# An antibody against glutaredoxin, residue by residue

The starting design is an antibody Fv that sits across helices and strands of a bacterial glutaredoxin.

Target: MITRPIILTAEKLFNTTPIERSEEEQAAIDEQTRSMAMYEFQACPYCVKTRRALKRLNLKIECRDALNNQEYKQELTTKGGKFQVPCLRINDKDQDIWMYESSDIIKYLDQRFGSAVS

Starting design: VH: QVQLQQSGPRLVRPSQTLSLTCAISGDSVNANLRSWSWIRQSPSRGLEWLGRTLRLGVPLNDYAVSVKSRITVNPDTSRNQFTLQLNSVTPEDTALYYCARSEIKTKGSGDAFDYWGQGTLVTVSS VL: QSALTQPASVSGSPGQSITISCTGTSSDTGRDDYISWYQQHPDKAPKVLLYEVSKRPSGVSSRFSGSKSGNTASLTISGLQAEDQADYHCSSGKSLFTHVFGGGTKLTVL

Computed backbone of the complex, before any changes:
Amino acid sequence: MITRPIILTAEKLFNTTPIERSEEEQAAIDEQTRSMAMYEFQACPYCVKTRRALKRLNLKIECRDALNNQEYKQELTTKGGKFQVPCLRINDKDQDIWMYESSDIIKYLDQRFGSAVS
Amino acid sequence: QVQLQQSGPRLVRPSQTLSLTCAISGDSVNANLRSWSWIRQSPSRGLEWLGRTLRLGVPLNDYAVSVKSRITVNPDTSRNQFTLQLNSVTPEDTALYYCARSEIKTKGSGDAFDYWGQGTLVTVSS
Amino acid sequence: QSALTQPASVSGSPGQSITISCTGTSSDTGRDDYISWYQQHPDKAPKVLLYEVSKRPSGVSSRFSGSKSGNTASLTISGLQAEDQADYHCSSGKSLFTHVFGGGTKLTVL
């Protein structure tokens, strides 16, 4: 039987608690993330790390399976420029950015969306 | 033609805040996919990137770990300039300070510094 | 943390070719094509010579060329001229949020 202090520590390390925002603030965030997509492989460790950041930041960013979906694979390779995951695409009126490297993606998302109001 | 013009004091006392300004002509500090950096140079450390302000749809900042707790880089759209504030300086902050521009590529990361200011030698001394 | 290592100095005679190396760890240079080179004359700001390993901006002489093999980038100056005497800096910008410079190389033209 795992002791309660060990259980609580393990749960804290593996349990991602989403940022709480007011309904109005969350709706504004969700509108901004509509222009974003995350190209990924389900089992890639760097993609797992990035998806945990999406959950922690409570972001509704579309995840696109670039391993099993040929259209997403082609988009990532040709439009993004290399077949590498994770990759965050930011495609809106003024920009079409393909951001590689999980550490860059997480830092960008933290800086842009990490200011929570509970 | 893009030009960067620096201004600010050349002598700052220990524990004070170092403040420098970089005025931009031929471009906009608020332009999307532009990055505006401060870089310093000393004999002991060579060129050292300190931090930046940039725009990727929204304004963002990045700071080097070595100065992250003491640095602020702010754009000023109305004056078309950006500033460096480095708090709690010590003599080890004595250096030649540059501002520099880079363009952010839409594919991948990392860009060269294509335009530089003239440099400002800042001495931190009692 | 990881720094880009350059030789402290290099020398050559007019007309020779010389090469300046820039070596990092795999986290700094090994998987990234965003290596840049800067020339700096005394009392002047650095000037970009090369970006993306080997690309030259408009107005930079074709005597300057760049390459990369593994974790080492190289700047080659062919047909060395007296005005090439300067400091040369490499940088890595493989990350949006990380910029690293080499220690610099002083080139002396004899």

Numbering runs sequentially along each chain. The heavy-chain CDR-H2 and light-chain CDR-L3 loops meet the target helix spanning D104 to R112. CDR-H1 and CDR-H3 reach the target strand from Q95 to M99, and CDR-H3 also touches target K79. Every structure and binding verdict here is computed, with nothing measured. Each candidate is built from, and compared with, the best design so far.

## The helix face and its surroundings

Q: Does heavy-chain L33F/light-chain F97R damage the interface?

A: Yes, predicted binding suffers badly. Originally, heavy-chain L33 rests on target I97, and light-chain F97 lies against target D104, K107 and Y108. The candidate cannot be placed reliably. Arginine may be unwelcome beside a lysine, but either mutation could be responsible.

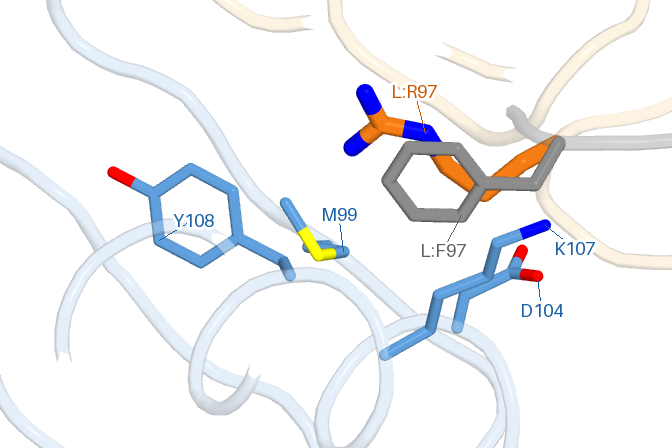
Light-chain F97R is overlaid on the earlier pose, with the old side chain gray, the new one orange, and target M99, D104, K107 and Y108 blue. Only one of the repeated predictions is pictured each time, with dashes for its possible hydrogen bonds; only those that persist from model to model count as bonds in the text.

Q: Is heavy-chain L60Q/light-chain S95N predicted to strengthen or weaken binding?

A: To weaken it greatly. Heavy-chain L60 covers target Y108 and Q111, while light-chain S95 hydrogen-bonds to target D104. Losing a greasy contact or crowding that bond could hurt, but there is no dependable pose to check.

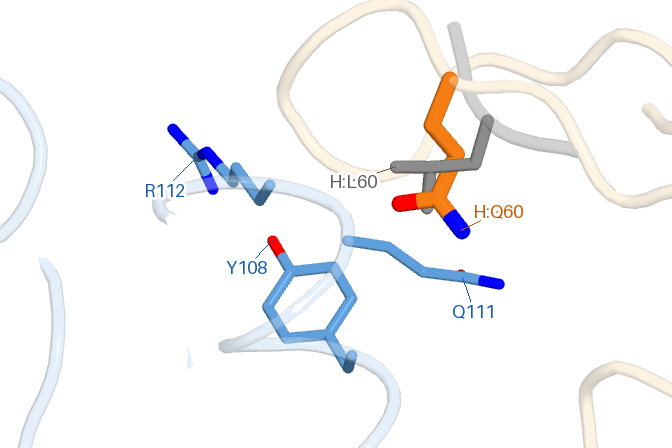
Heavy-chain L60Q is shown with target Y108, Q111 and R112.

Q: Does heavy-chain T106F/light-chain R31Y strengthen the antibody's hold?

A: No, predicted binding gets weaker. Heavy-chain T106 shares a backbone hydrogen bond with target W98, whereas phenylalanine makes no lasting contact. Light-chain R31 only grazes target E101, and tyrosine merely brushes E101 and D104. The lost bond is a plausible cause.

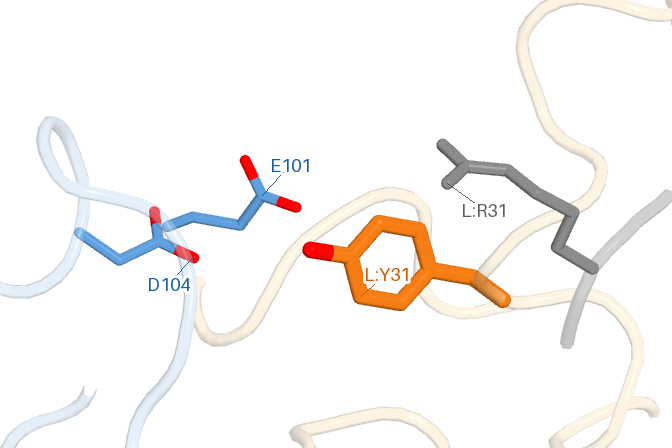
Light-chain R31Y appears near target E101 and D104, with the old binder overlaid on the new pose.

Q: Which way does heavy-chain L33V/light-chain F97I shift affinity?

A: Sharply downward, the prediction says. Both replacements are hydrophobic but smaller, so they may fall short of target I97 and the helix, respectively. With no trustworthy pose, that remains a guess.

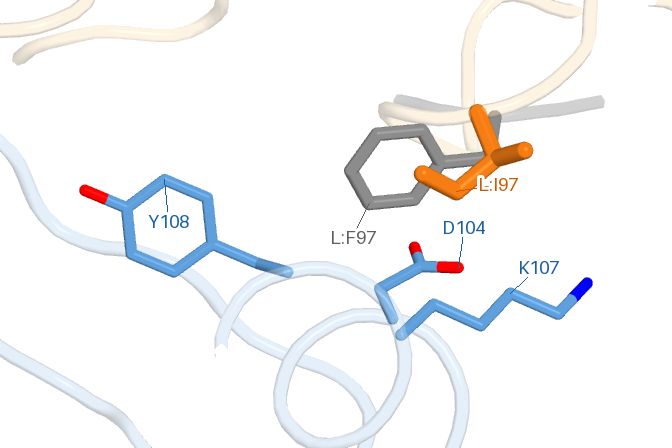
Light-chain F97I is shown with target D104, K107 and Y108.

Q: Does light-chain F97K alone harm the interface?

A: Yes, predicted binding suffers severely, and the pose is uncertain. A flexible, positive side chain replaces the ring that lay against target D104, K107 and Y108. This single mutation suggests that the patch prefers a broad, nonpolar partner.

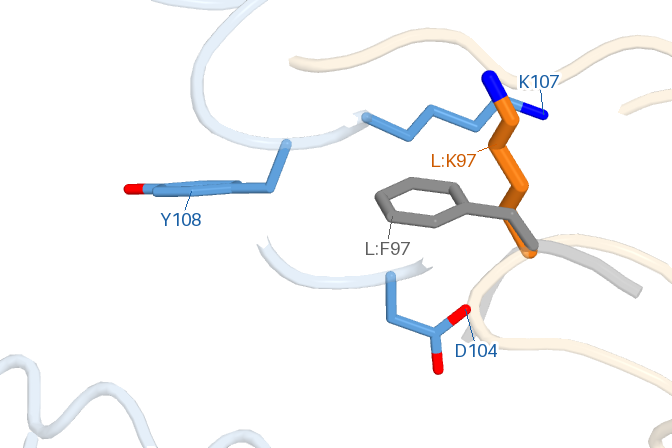
Light-chain F97K is overlaid on the earlier pose beside target D104, K107 and Y108.

Q: Is heavy-chain V58Q expected to strengthen or weaken binding?

A: To weaken it. Both side chains lean on target R112, so the contacts do not explain the drop. Compact valine may better suit the arginine's hydrocarbon stem.

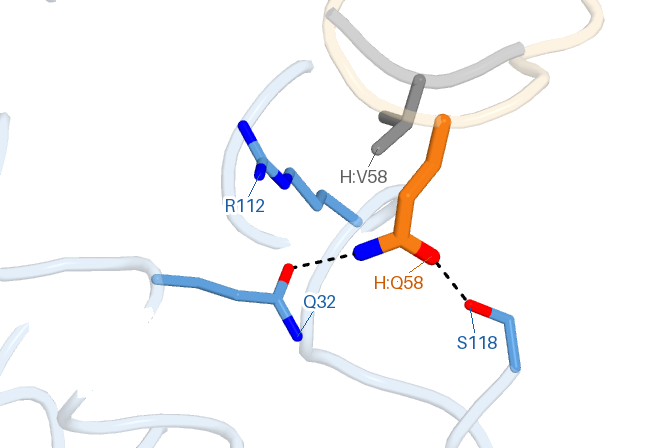
Heavy-chain V58Q is shown with target Q32, R112 and S118.

Q: Does light-chain F97W tighten the grip?

A: No, predicted binding stays roughly where it was. Tryptophan preserves the packing against target D104, K107 and Y108 and adds a hydrogen bond to the D104 backbone, for no clear gain. The starting design remains the best design so far.

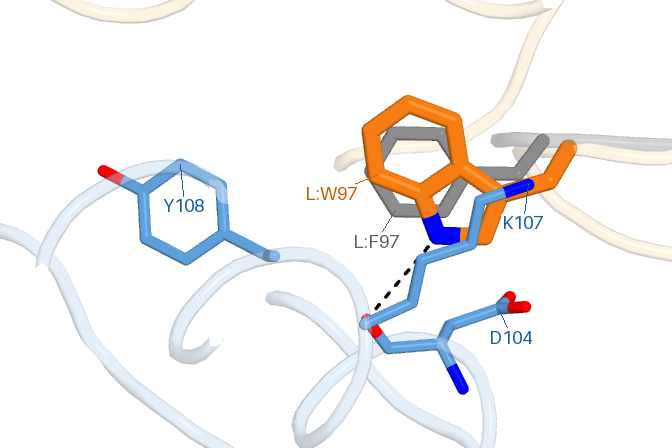
Light-chain F97W is shown with target D104, K107 and Y108.

## Along CDR-H2 and CDR-L3

Q: In which direction does heavy-chain L56E/light-chain K94H move affinity?

A: Predicted affinity drops steeply. Heavy-chain L56 sits against target Y108, while light-chain K94 has no stable contact. No reliable pose emerges, but putting a charge where leucine met an aromatic ring seems the likelier problem.

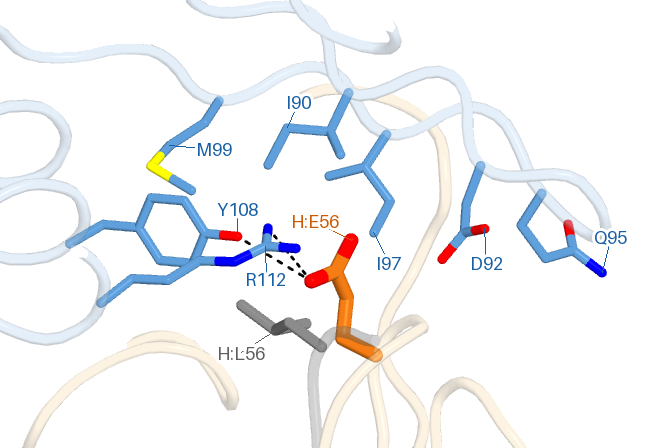
Heavy-chain L56E is shown with target I90, D92, Q95, I97, M99, Y108 and R112.

Q: Does heavy-chain N61Y damage the interface?

A: No, it is predicted to benefit binding, and it joins the best design so far. Both residues hydrogen-bond to target Q111 through their backbone, so the contacts leave the gain unexplained.

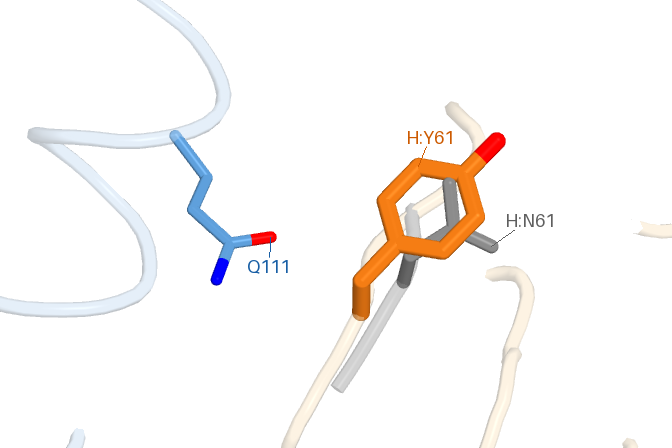
Heavy-chain N61Y is shown with target Q111.

Q: Is light-chain F97Y predicted to strengthen or weaken binding?

A: To weaken it, so phenylalanine stays. The ring still meets target D104, K107 and Y108. Heavy-chain D62 even gains a hydrogen bond to target Q111, and light-chain R31 gains contact with target E101 and a salt bridge to D104. Perhaps the added hydroxyl is costly to bury, though the contacts show no loss.

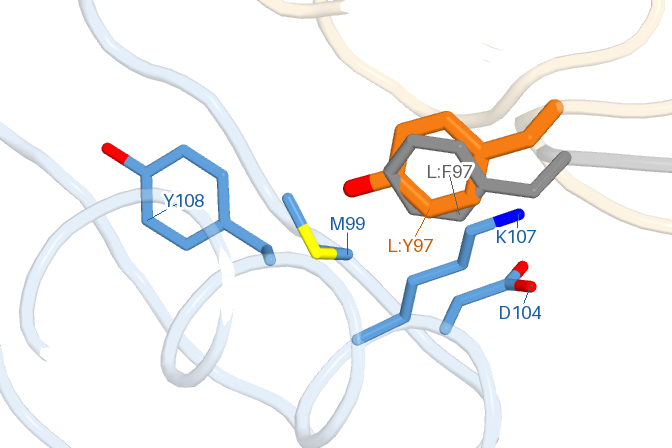
Light-chain F97Y is shown with target M99, D104, K107 and Y108.

## The target strand and CDR-H3

Q: Does heavy-chain G57I/K107R strengthen the hold on the target?

A: Yes, predicted binding strengthens, and both mutations carry forward. Heavy-chain G57 only skims target Q95, whereas isoleucine reaches target I97 and R112. Heavy-chain K107 rests on target G80 going in, and arginine hydrogen-bonds to the target K79 backbone. The pose also shifts, and the heavy-chain L56 backbone gains a hydrogen bond to target Y108. Extra hydrophobic packing may help, but neither mutation can claim sole credit.

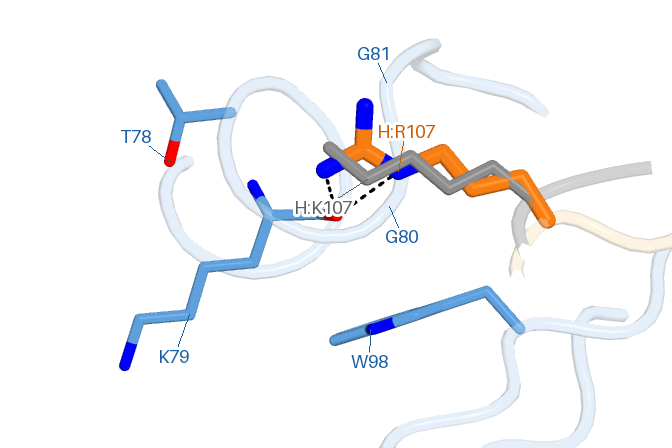
Heavy-chain K107R is shown with target T78, K79, G80, G81 and W98.

Q: Which way does heavy-chain T106Q/light-chain L96I shift affinity?

A: Predicted affinity rises, and both are kept. Glutamine retains the backbone bond with target W98. Isoleucine, like leucine, touches target M99 and D104 and bonds to D104 through its backbone. Elsewhere, heavy-chain L56 gains packing against target I97, and heavy-chain D62 against target K107, suggesting a snugger overall fit.

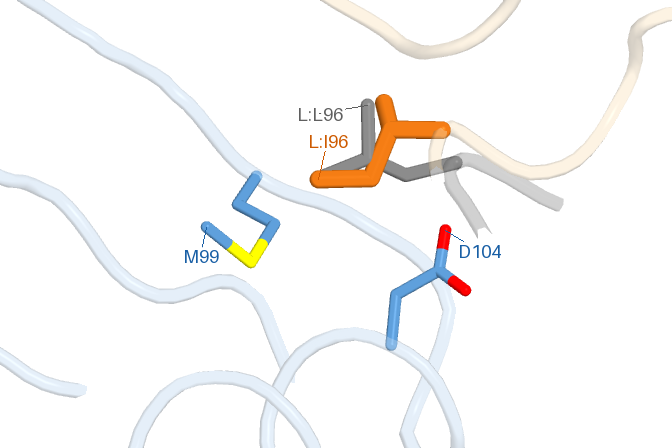
Light-chain L96I is shown with target M99 and D104.

Q: Does heavy-chain Y61N/I104Y hurt the interface?

A: Yes, predicted binding suffers, so neither is kept. Heavy-chain position 61 retains its bond to target Q111. Heavy-chain I104 has no regular partner, while tyrosine meets target I97 and bonds to the W98 backbone. However, the pose shifts: despite other new contacts, the packing just gained disappears, as does the bond from heavy-chain Q106 to target W98. Both this rearrangement and undoing N61Y may contribute.

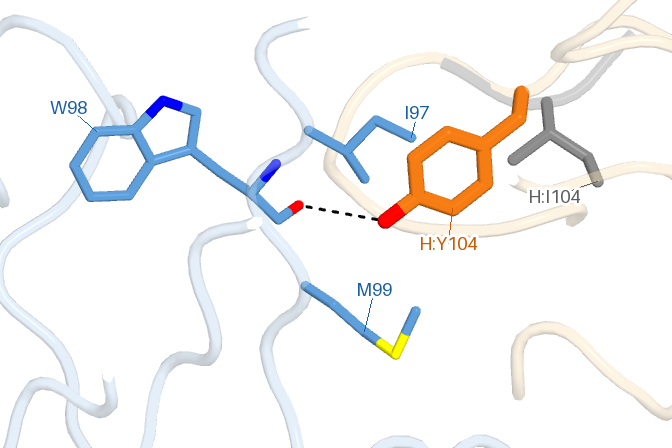
Heavy-chain I104Y is shown with target I97, W98 and M99.

Q: Is heavy-chain R107E expected to strengthen or weaken binding?

A: To weaken it. Arginine lies along target K79 and hydrogen-bonds to its backbone, while glutamate only grazes target W98. Heavy-chain G108 also loses a backbone bond with W98, and heavy-chain L56 leaves target I97. Glutamate's side chain cannot donate a hydrogen bond to a backbone carbonyl, which may outweigh any attraction to the lysine.

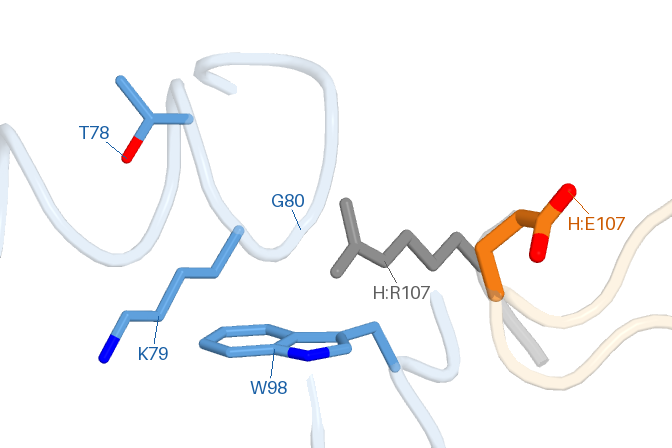
Heavy-chain R107E is shown with target T78, K79, G80 and W98.

## The whole interface

The best design overall carries heavy-chain G57I/N61Y/T106Q/K107R and light-chain L96I. It is predicted to bind far better than the start, with a confidently modelled interface.

Final design: VH: QVQLQQSGPRLVRPSQTLSLTCAISGDSVNANLRSWSWIRQSPSRGLEWLGRTLRLIVPLYDYAVSVKSRITVNPDTSRNQFTLQLNSVTPEDTALYYCARSEIKQRGSGDAFDYWGQGTLVTVSS VL: QSALTQPASVSGSPGQSITISCTGTSSDTGRDDYISWYQQHPDKAPKVLLYEVSKRPSGVSSRFSGSKSGNTASLTISGLQAEDQADYHCSSGKSIFTHVFGGGTKLTVL

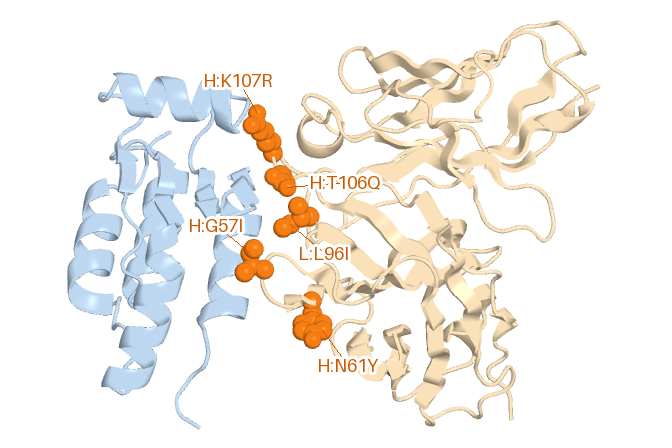
The final complex shows the target in pale blue, the binder in pale orange and the mutated side chains as orange spheres.

Against the target helix, the predictions favor phenylalanine or tryptophan at light-chain 97 and hydrophobic side chains at heavy-chain 56, 58 and 60, though 56 and 60 change only in paired mutations. They also favor tyrosine at heavy-chain 61. Heavy-chain D62 and light-chain S95 supply polar links to target K107 and D104.

Along the strand, the favored design covers target I97 and M99 with leucines and isoleucines at heavy-chain 33, 56 and 57 and light-chain 96. Heavy-chain Q106 and G108 pair with the target W98 backbone, and a long hydrogen-bond donor at heavy-chain 107 reaches target K79.

The predictions argue against charged or polar replacements at the hydrophobic contacts, glutamate at heavy-chain 107, and new CDR-H3 rings that come at the expense of backbone pairing.